Client: The target is Mu-like prophage protein gp16, with this sequence: MSKLLKLVQIGKRQLNMDDDIYRNILEELTGQRSARGLSDKQLNAVITRFKSLGFQPKTSPQKTYQSREIQKIRAIWITMYQQGFIRDRQDSAIDAYVRRMTTQLNGIGIARLTWLKSTQASAVLDSLKAWHLREMTSDILKNGGRIPRNSACTGPAGYDRLAAYYVENYQRNDK

The starting minibinder is: SNYDPELDELAFLQKLAYRQGNKAAQRRIFRQLKEKASERTIREYFRMYGLSEDEIDEIFREFG

Computed backbone of the complex, before any changes:
Amino acid sequence: MSKLLKLVQIGKRQLNMDDDIYRNILEELTGQRSARGLSDKQLNAVITRFKSLGFQPKTSPQKTYQSREIQKIRAIWITMYQQGFIRDRQDSAIDAYVRRMTTQLNGIGIARLTWLKSTQASAVLDSLKAWHLREMTSDILKNGGRIPRNSACTGPAGYDRLAAYYVENYQRNDK
Amino acid sequence: SNYDPELDELAFLQKLAYRQGNKAAQRRIFRQLKEKASERTIREYFRMYGLSEDEIDEIFREFG
């Protein structure tokens, strides 16, 4: 039994769904009253409907808690998308970036952001901050601006200071 | 003027691996850098990321 089909059966049970109601949902979404032979796309459609009805699956590779680093990676990715530095905000694009970075650093790529261990997530976060810093720096210089200095005036501003400066001075409030 | 995003990414990853003491990663990354750029260009990218001349020389001495 496929993993997705198991999730459908778990969802039916969790929702305490009558068999006739279950079969009607299957027919509505897939054209048939049985889950036999349904594609992964069709099974995912059923699972999505179950989630809208209150299904809370526990069989996916997700944690009840994501590391602080993983949360920061997602936040920076969305920020870079909003600033125009990243063209694709989907989780699949984040996962592709994670795979590329971890392949280079660890020799073996990790396929999902949420699978990163704490030290791996920290390294990917540092990589993303560096990319973001370079994009903001390039955009400031292209527009004739100057890079602000750090608070000690010993060199250019670090990530947090430059990111705040960029938002204040260069990012449009576009909704 | 001759910005290359792939070379830029590799140069940063070399710095990150260097700071971590990760020689296996440095070797993998440096091989790719040498395939893509001259030593002069690689050194310029390392300087942009704030590696000192001594650090750059150490990387080239060990992996070059």

All structures and outcomes here are computed predictions, and none has been measured.

Does I29V in the binder sacrifice binding strength?

Consultant: No, predicted strength is about the same. I29, in the binder's second helix, only grazes target Q104, and the smaller valine does likewise, so the missing methyl group seems to matter little. The starting design remains the parent sequence, the best so far and the basis for the next design.

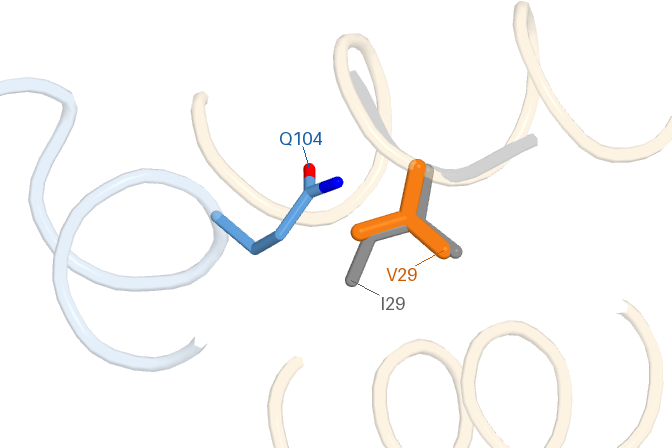
I29V beside target Q104, with the old side chain gray, the new one orange and target residues blue. Dashes in these pictures mark polar contacts in a single prediction; the description keeps to bonds found in a majority of the models.

Client: Do Q20Y, R28L and Y49W together loosen the binder's hold?

Consultant: Yes, the predicted hold is greatly reduced. Binder R28 hydrogen-bonds to the backbone of target Q104 and L105, which a leucine side chain cannot do. Binder Y49 hydrogen-bonds to target R134 and rests against it, while Q20 hardly reaches the target. Lost hydrogen bonds are a plausible cause, but the design has no reliable pose to confirm it.

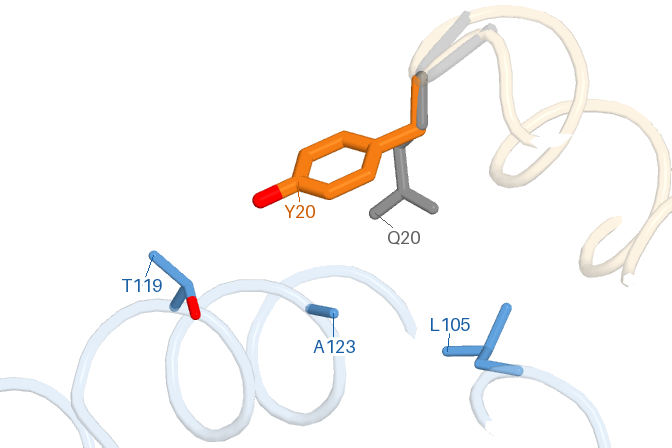
Q20Y overlaid on the parent's pose, near target L105, T119 and A123.

Client: Suppose D8E, L10G and L13M are introduced. What happens to binding?

Consultant: It is predicted to weaken. Binder D8 forms a salt bridge with target R134, and binder L13 nestles against target M101, Q104 and L105. The replacements keep the charge and the hydrophobic character but alter their shapes, and glycine at the peripheral position 10 may destabilize the first helix. The new placement is uncertain, so these remain inferences.

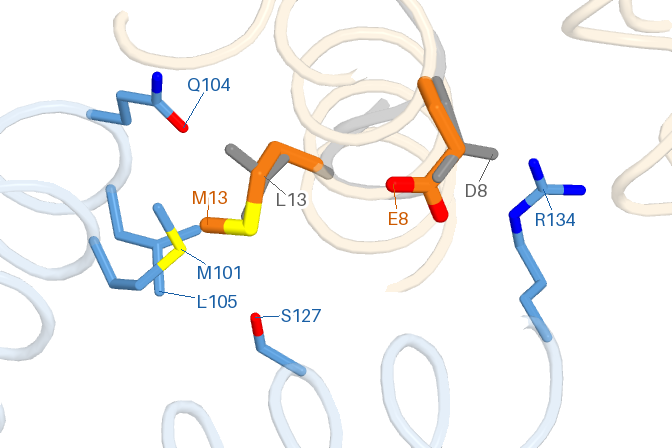
L13M and D8E with target M101, Q104, L105, S127 and R134.

Client: What does F12I do to the strength of the complex?

Consultant: It strengthens the modelled complex. In the binder's first helix, F12 lies against target D126, S127 and A130. Isoleucine keeps the last two and exchanges D126 for W131. Binder Y49 also meets target A130, while binder D8 loses its packing against target R134. A compact, branched side chain may fit this helical surface better than a broad ring. F12I joins the parent sequence.

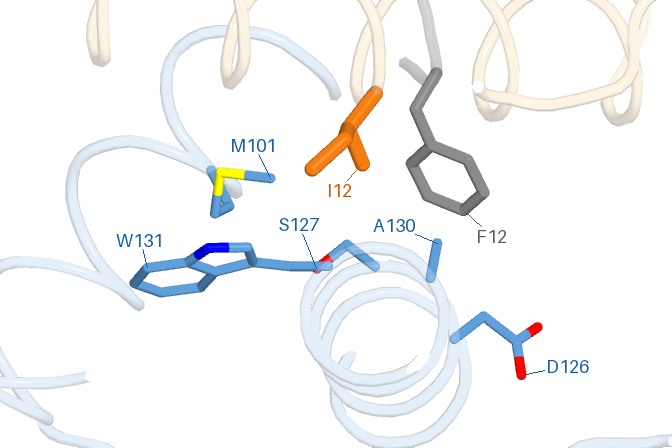
F12I with target M101, D126, S127, A130 and W131.

Client: Were the binder to carry P5Y, E9D and E53D, how would it fare against the parent sequence?

Consultant: Far better, the predictions say. Binder P5, in the loop before the first helix, has no lasting contact, whereas tyrosine lies against target R100, M101 and Q104 and hydrogen-bonds to the R100 backbone. Shortening binder E9 to aspartate trades a salt bridge with target R100 for a hydrogen bond to S127, keeping contact with M101. Position 53 stays off the interface.

The binder also shifts, bringing its E6, D8 and I12 against target R134, A130 and A123 respectively, while its Y3, L13 and Y49 lose contacts. The added aromatic surface is an appealing explanation, though this design cannot divide the credit. All three replacements are carried forward.

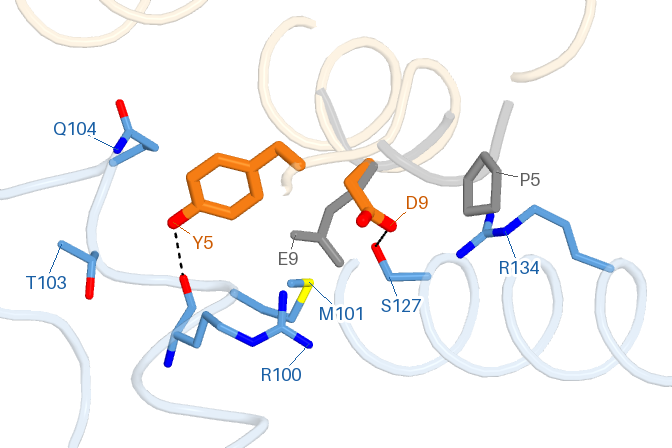
E9D and P5Y near target R100, M101, Q104 and S127, with the old binder overlaid on the new pose.

Client: Does the design with D4W, D8I and K15R bind more tightly than the parent sequence?

Consultant: No, it is predicted to bind far less tightly. Binder D4 and K15 have little to do with the target, but D8 touches target A130 and pairs with R134. Isoleucine cannot form that salt bridge, which may explain the loss, although no dependable pose emerges.

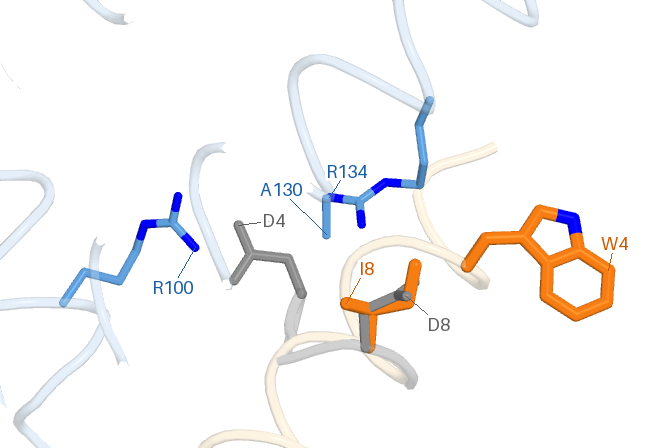
D8I and D4W overlaid on the parent's pose, near target R100, A130 and R134.

Client: Do Y5Q, L13N and R28V sacrifice binding strength?

Consultant: Yes, a great deal of predicted strength is lost. All three binder positions normally touch target Q104. Glutamine removes the ring at 5, asparagine makes 13 polar beside target L105, and valine cannot reproduce arginine's hydrogen bond to the Q104 backbone. The new contacts are unresolved, but this patch probably loses support from several sides.

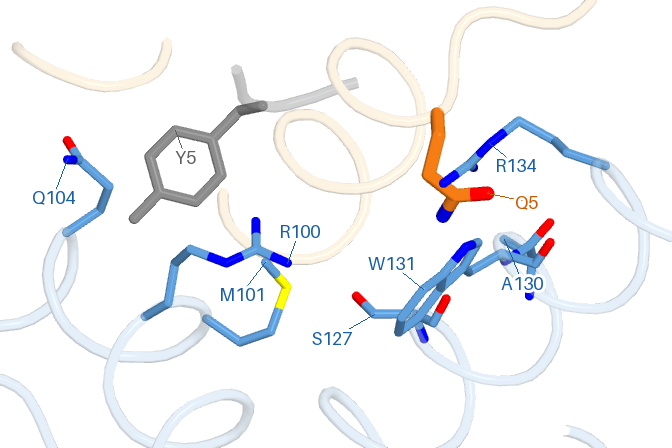
Y5Q overlaid on the parent's pose, near target R100, M101 and Q104.

Client: Do Y5F, A25R and Y49F reduce how well the binder holds on?

Consultant: Yes, the computed hold drops sharply. Phenylalanine lacks the hydroxyl that may link binder Y5 to the target R100 backbone, and arginine may crowd the spot where binder A25 meets target L105. Binder Y49 only skims target A130 in the parent sequence. Without a trustworthy pose, these are possibilities only.

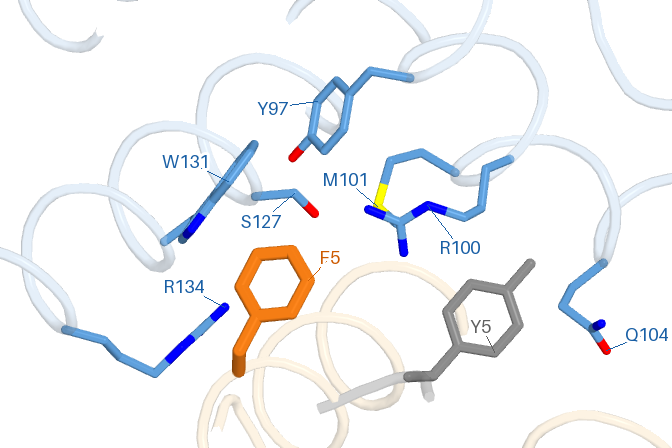
Y5F overlaid on the parent's pose, near target Y97, R100, M101 and Q104.

Client: Suppose the binder takes Y5P, D8A and I12F. What happens then?

Consultant: Binding is expected to weaken greatly. Proline gives up the contacts with target R100, M101 and Q104. Alanine touches target R134 but cannot pair with its charge, and phenylalanine meets target A130 instead of A123. The pose shifts, with binder D9 leaving target S127 for a salt bridge to R134. That new pairing apparently fails to make up for the losses.

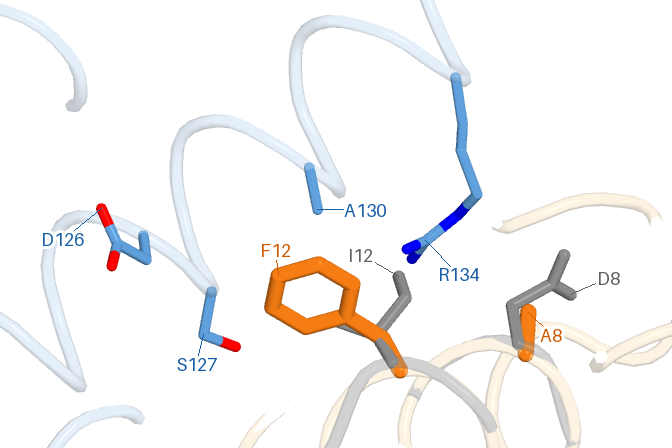
I12F and D8A near target D126, S127, A130 and R134, with the old binder overlaid on the new pose.

Client: What does A25W alone do to the complex?

Consultant: It weakens the modelled complex severely. Like alanine, tryptophan in the binder's second helix touches target L105, and it adds a hydrogen bond to that residue's backbone. However, binder N22 loses its own bond to that backbone, and binder I29 comes away from target Q104. The bulky ring seems to gain its contact at its neighbours' expense.

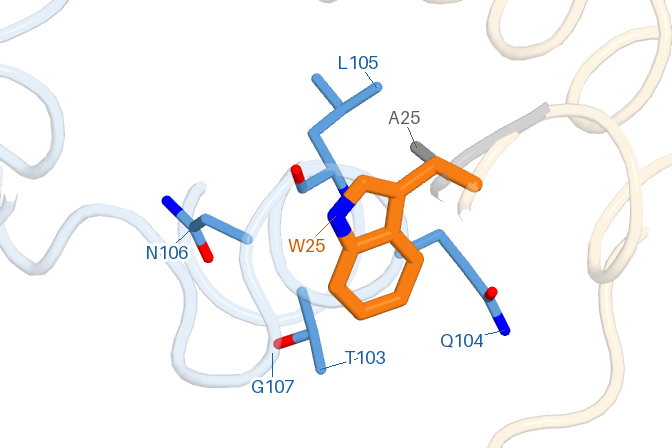
A25W with target T103, Q104, L105, N106 and G107.

Client: Were the binder to carry Y5F, D9P and L51M, how would it compare?

Consultant: It is predicted to fare far worse than the parent sequence. Proline cannot supply binder D9's hydrogen bond to target S127 and may distort the first helix. Position 5 again loses its hydroxyl, while L51 has no stable target contact to lose. The binder cannot be placed reliably, so the cause stays open.

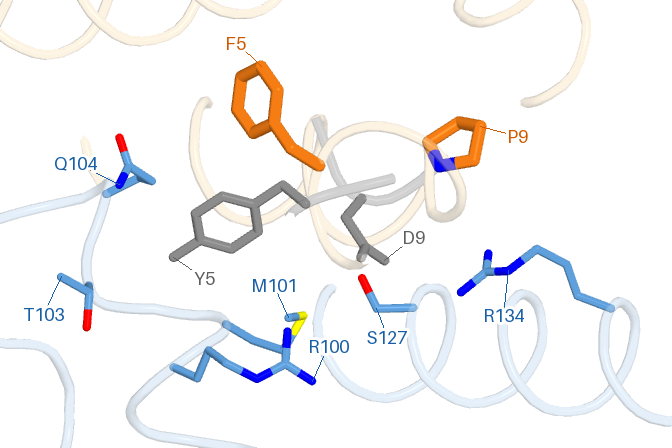
Y5F and D9P overlaid on the parent's pose, near target R100, M101, Q104 and S127.

Client: Does the design with E6R, Q20E and K23T bind more tightly?

Consultant: Yes, more tightly in the prediction. Binder R6 lies against target R134 as glutamate does, despite now bringing like charges together. Binder position 20 goes from brushing target L105 to brushing K117, T119 and Q120, where a negative charge might suit the lysine. Position 23 makes no steady contact either way, and binder L13 regains target M101. The contacts do not clearly explain the gain. All three replacements enter the parent sequence.

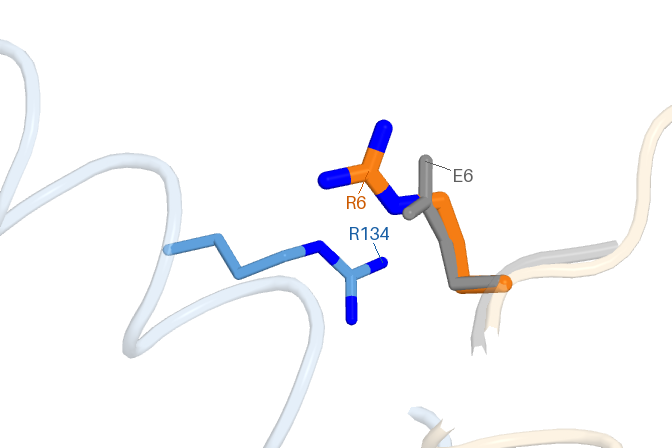
E6R beside target R134.

Client: Do Y5F, R6H and F63L sacrifice binding strength?

Consultant: Yes, predicted strength falls steeply. Binder F63 is off the interface, R6 rests against target R134, and Y5 bonds to the target R100 backbone. No convincing pose shows what takes their place. Every design containing Y5F does poorly, which suggests that the hydroxyl matters, but other replacements always accompany it.

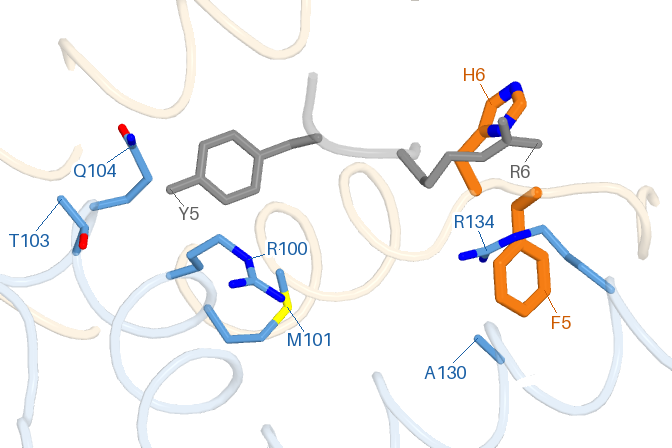
Y5F and R6H overlaid on the parent's pose, near target R100, M101, Q104 and R134.

Client: Does Y5P by itself reduce the hold?

Consultant: Yes, the predicted hold is reduced. Proline touches target R134, abandoning tyrosine's hydrogen bond to target R100 and its packing against M101 and Q104. Binder Y3 loses target R100 too. This isolates position 5, and suggests that tyrosine secures the binder's opening loop against that target helix.

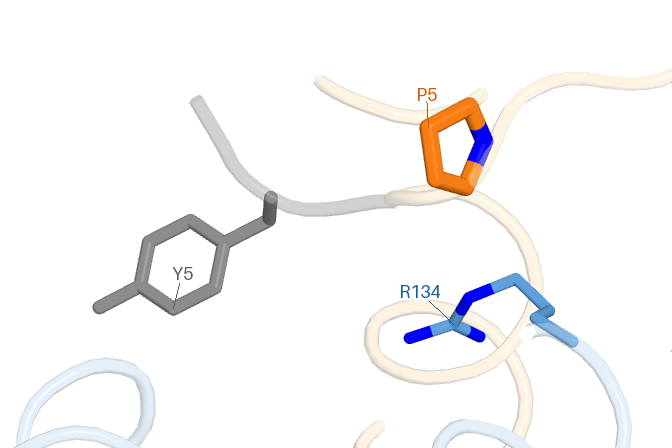
Y5P near target R134, with the old binder overlaid on the new pose.

Client: Suppose D9F, E20S and Q32N are introduced. How does binding respond?

Consultant: It is expected to become much weaker. Phenylalanine puts a large nonpolar ring where binder D9 hydrogen-bonds to target S127. Asparagine may be too short to keep binder Q32's bond to target Q104, and serine removes the charge near target K117. Any of these could contribute, since the resulting arrangement is unclear.

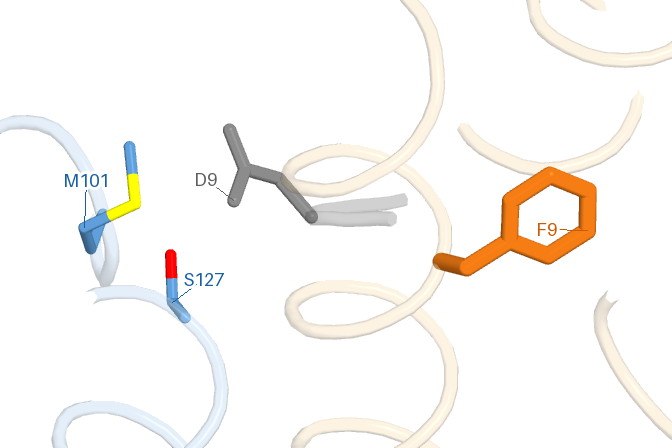
D9F overlaid on the parent's pose, near target M101 and S127.

Client: What do Y5I, D9A and E20S do to the strength of the complex?

Consultant: They greatly weaken it in the prediction. Isoleucine and alanine side chains cannot hydrogen-bond, so the links from binder Y5 and D9 to target R100 and S127 are probably lost. That seems more costly than changing the lightly engaged binder E20, though there is no credible pose to check.

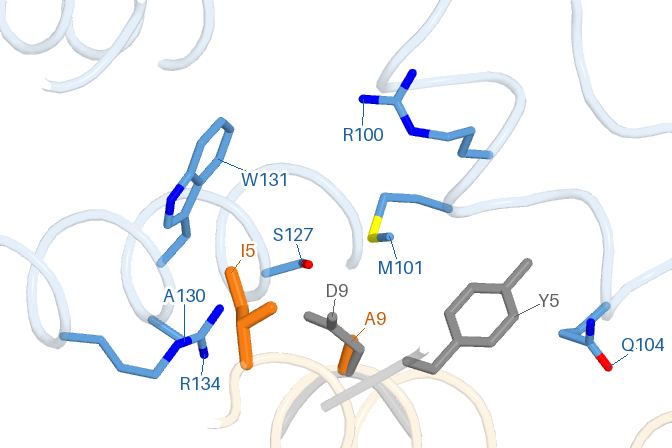
Y5I and D9A overlaid on the parent's pose, near target R100, M101, Q104 and S127.

Client: Were the binder to carry Y5K, I12R and I29N, how would it fare?

Consultant: Far worse than the parent sequence, as modelled. Binder Y5 covers target M101 and Q104, binder I12 fits against target A123, D126 and S127, and binder I29 leans on target Q104. Charged or polar side chains presumably suit these packing roles poorly, but their new positions are undetermined.

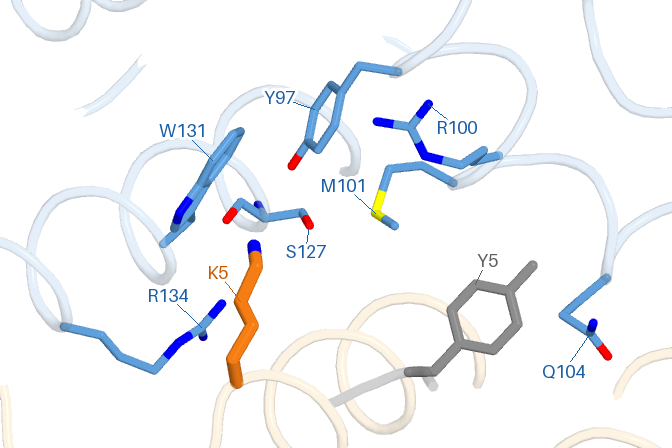
Y5K overlaid on the parent's pose, near target Y97, R100, M101 and Q104.

Client: Which design comes out best overall?

Consultant: The one carrying P5Y, E6R, E9D, F12I, Q20E, K23T and E53D, which is predicted to bind far better than the start. Its sequence is: SNYDYRLDDLAILQKLAYREGNTAAQRRIFRQLKEKASERTIREYFRMYGLSDDEIDEIFREFG

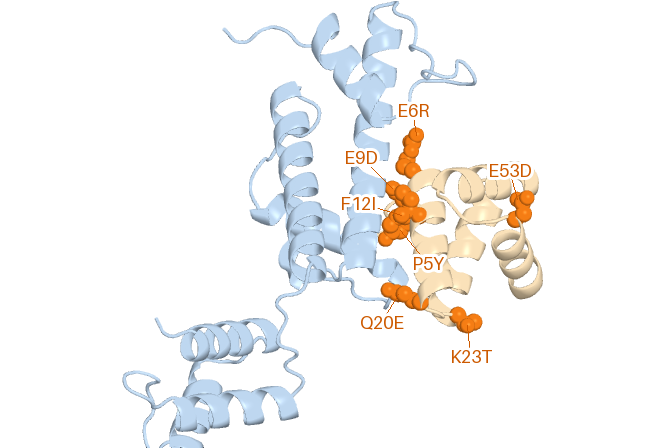
The final complex, with the target pale blue, the binder pale orange and side chains that differ from the start as orange spheres.

Client: What does this target want from a binder?

Consultant: The predictions favor hydrophobic packing bordered by hydrogen bonds. Single replacements give the clearest evidence: tyrosine over proline at binder position 5, against target R100, M101 and Q104; isoleucine over phenylalanine at 12, beside target S127; and alanine over tryptophan at 25, against target L105.

The modelled contacts also support leucines at binder positions 13 and 16 around target L105, and aspartates at 8 and 9 for target R134 and S127. Binder N22, R28 and Q32 supply hydrogen bonds to target Q104 and L105. These preferences are less certain, as none of those positions is changed alone.

The predictions argue against bulk at binder position 25 and, more tentatively, against glycine or proline in the first helix, polar side chains at 12 and 13, and loss of the polar groups at 5, 8, 9 and 28.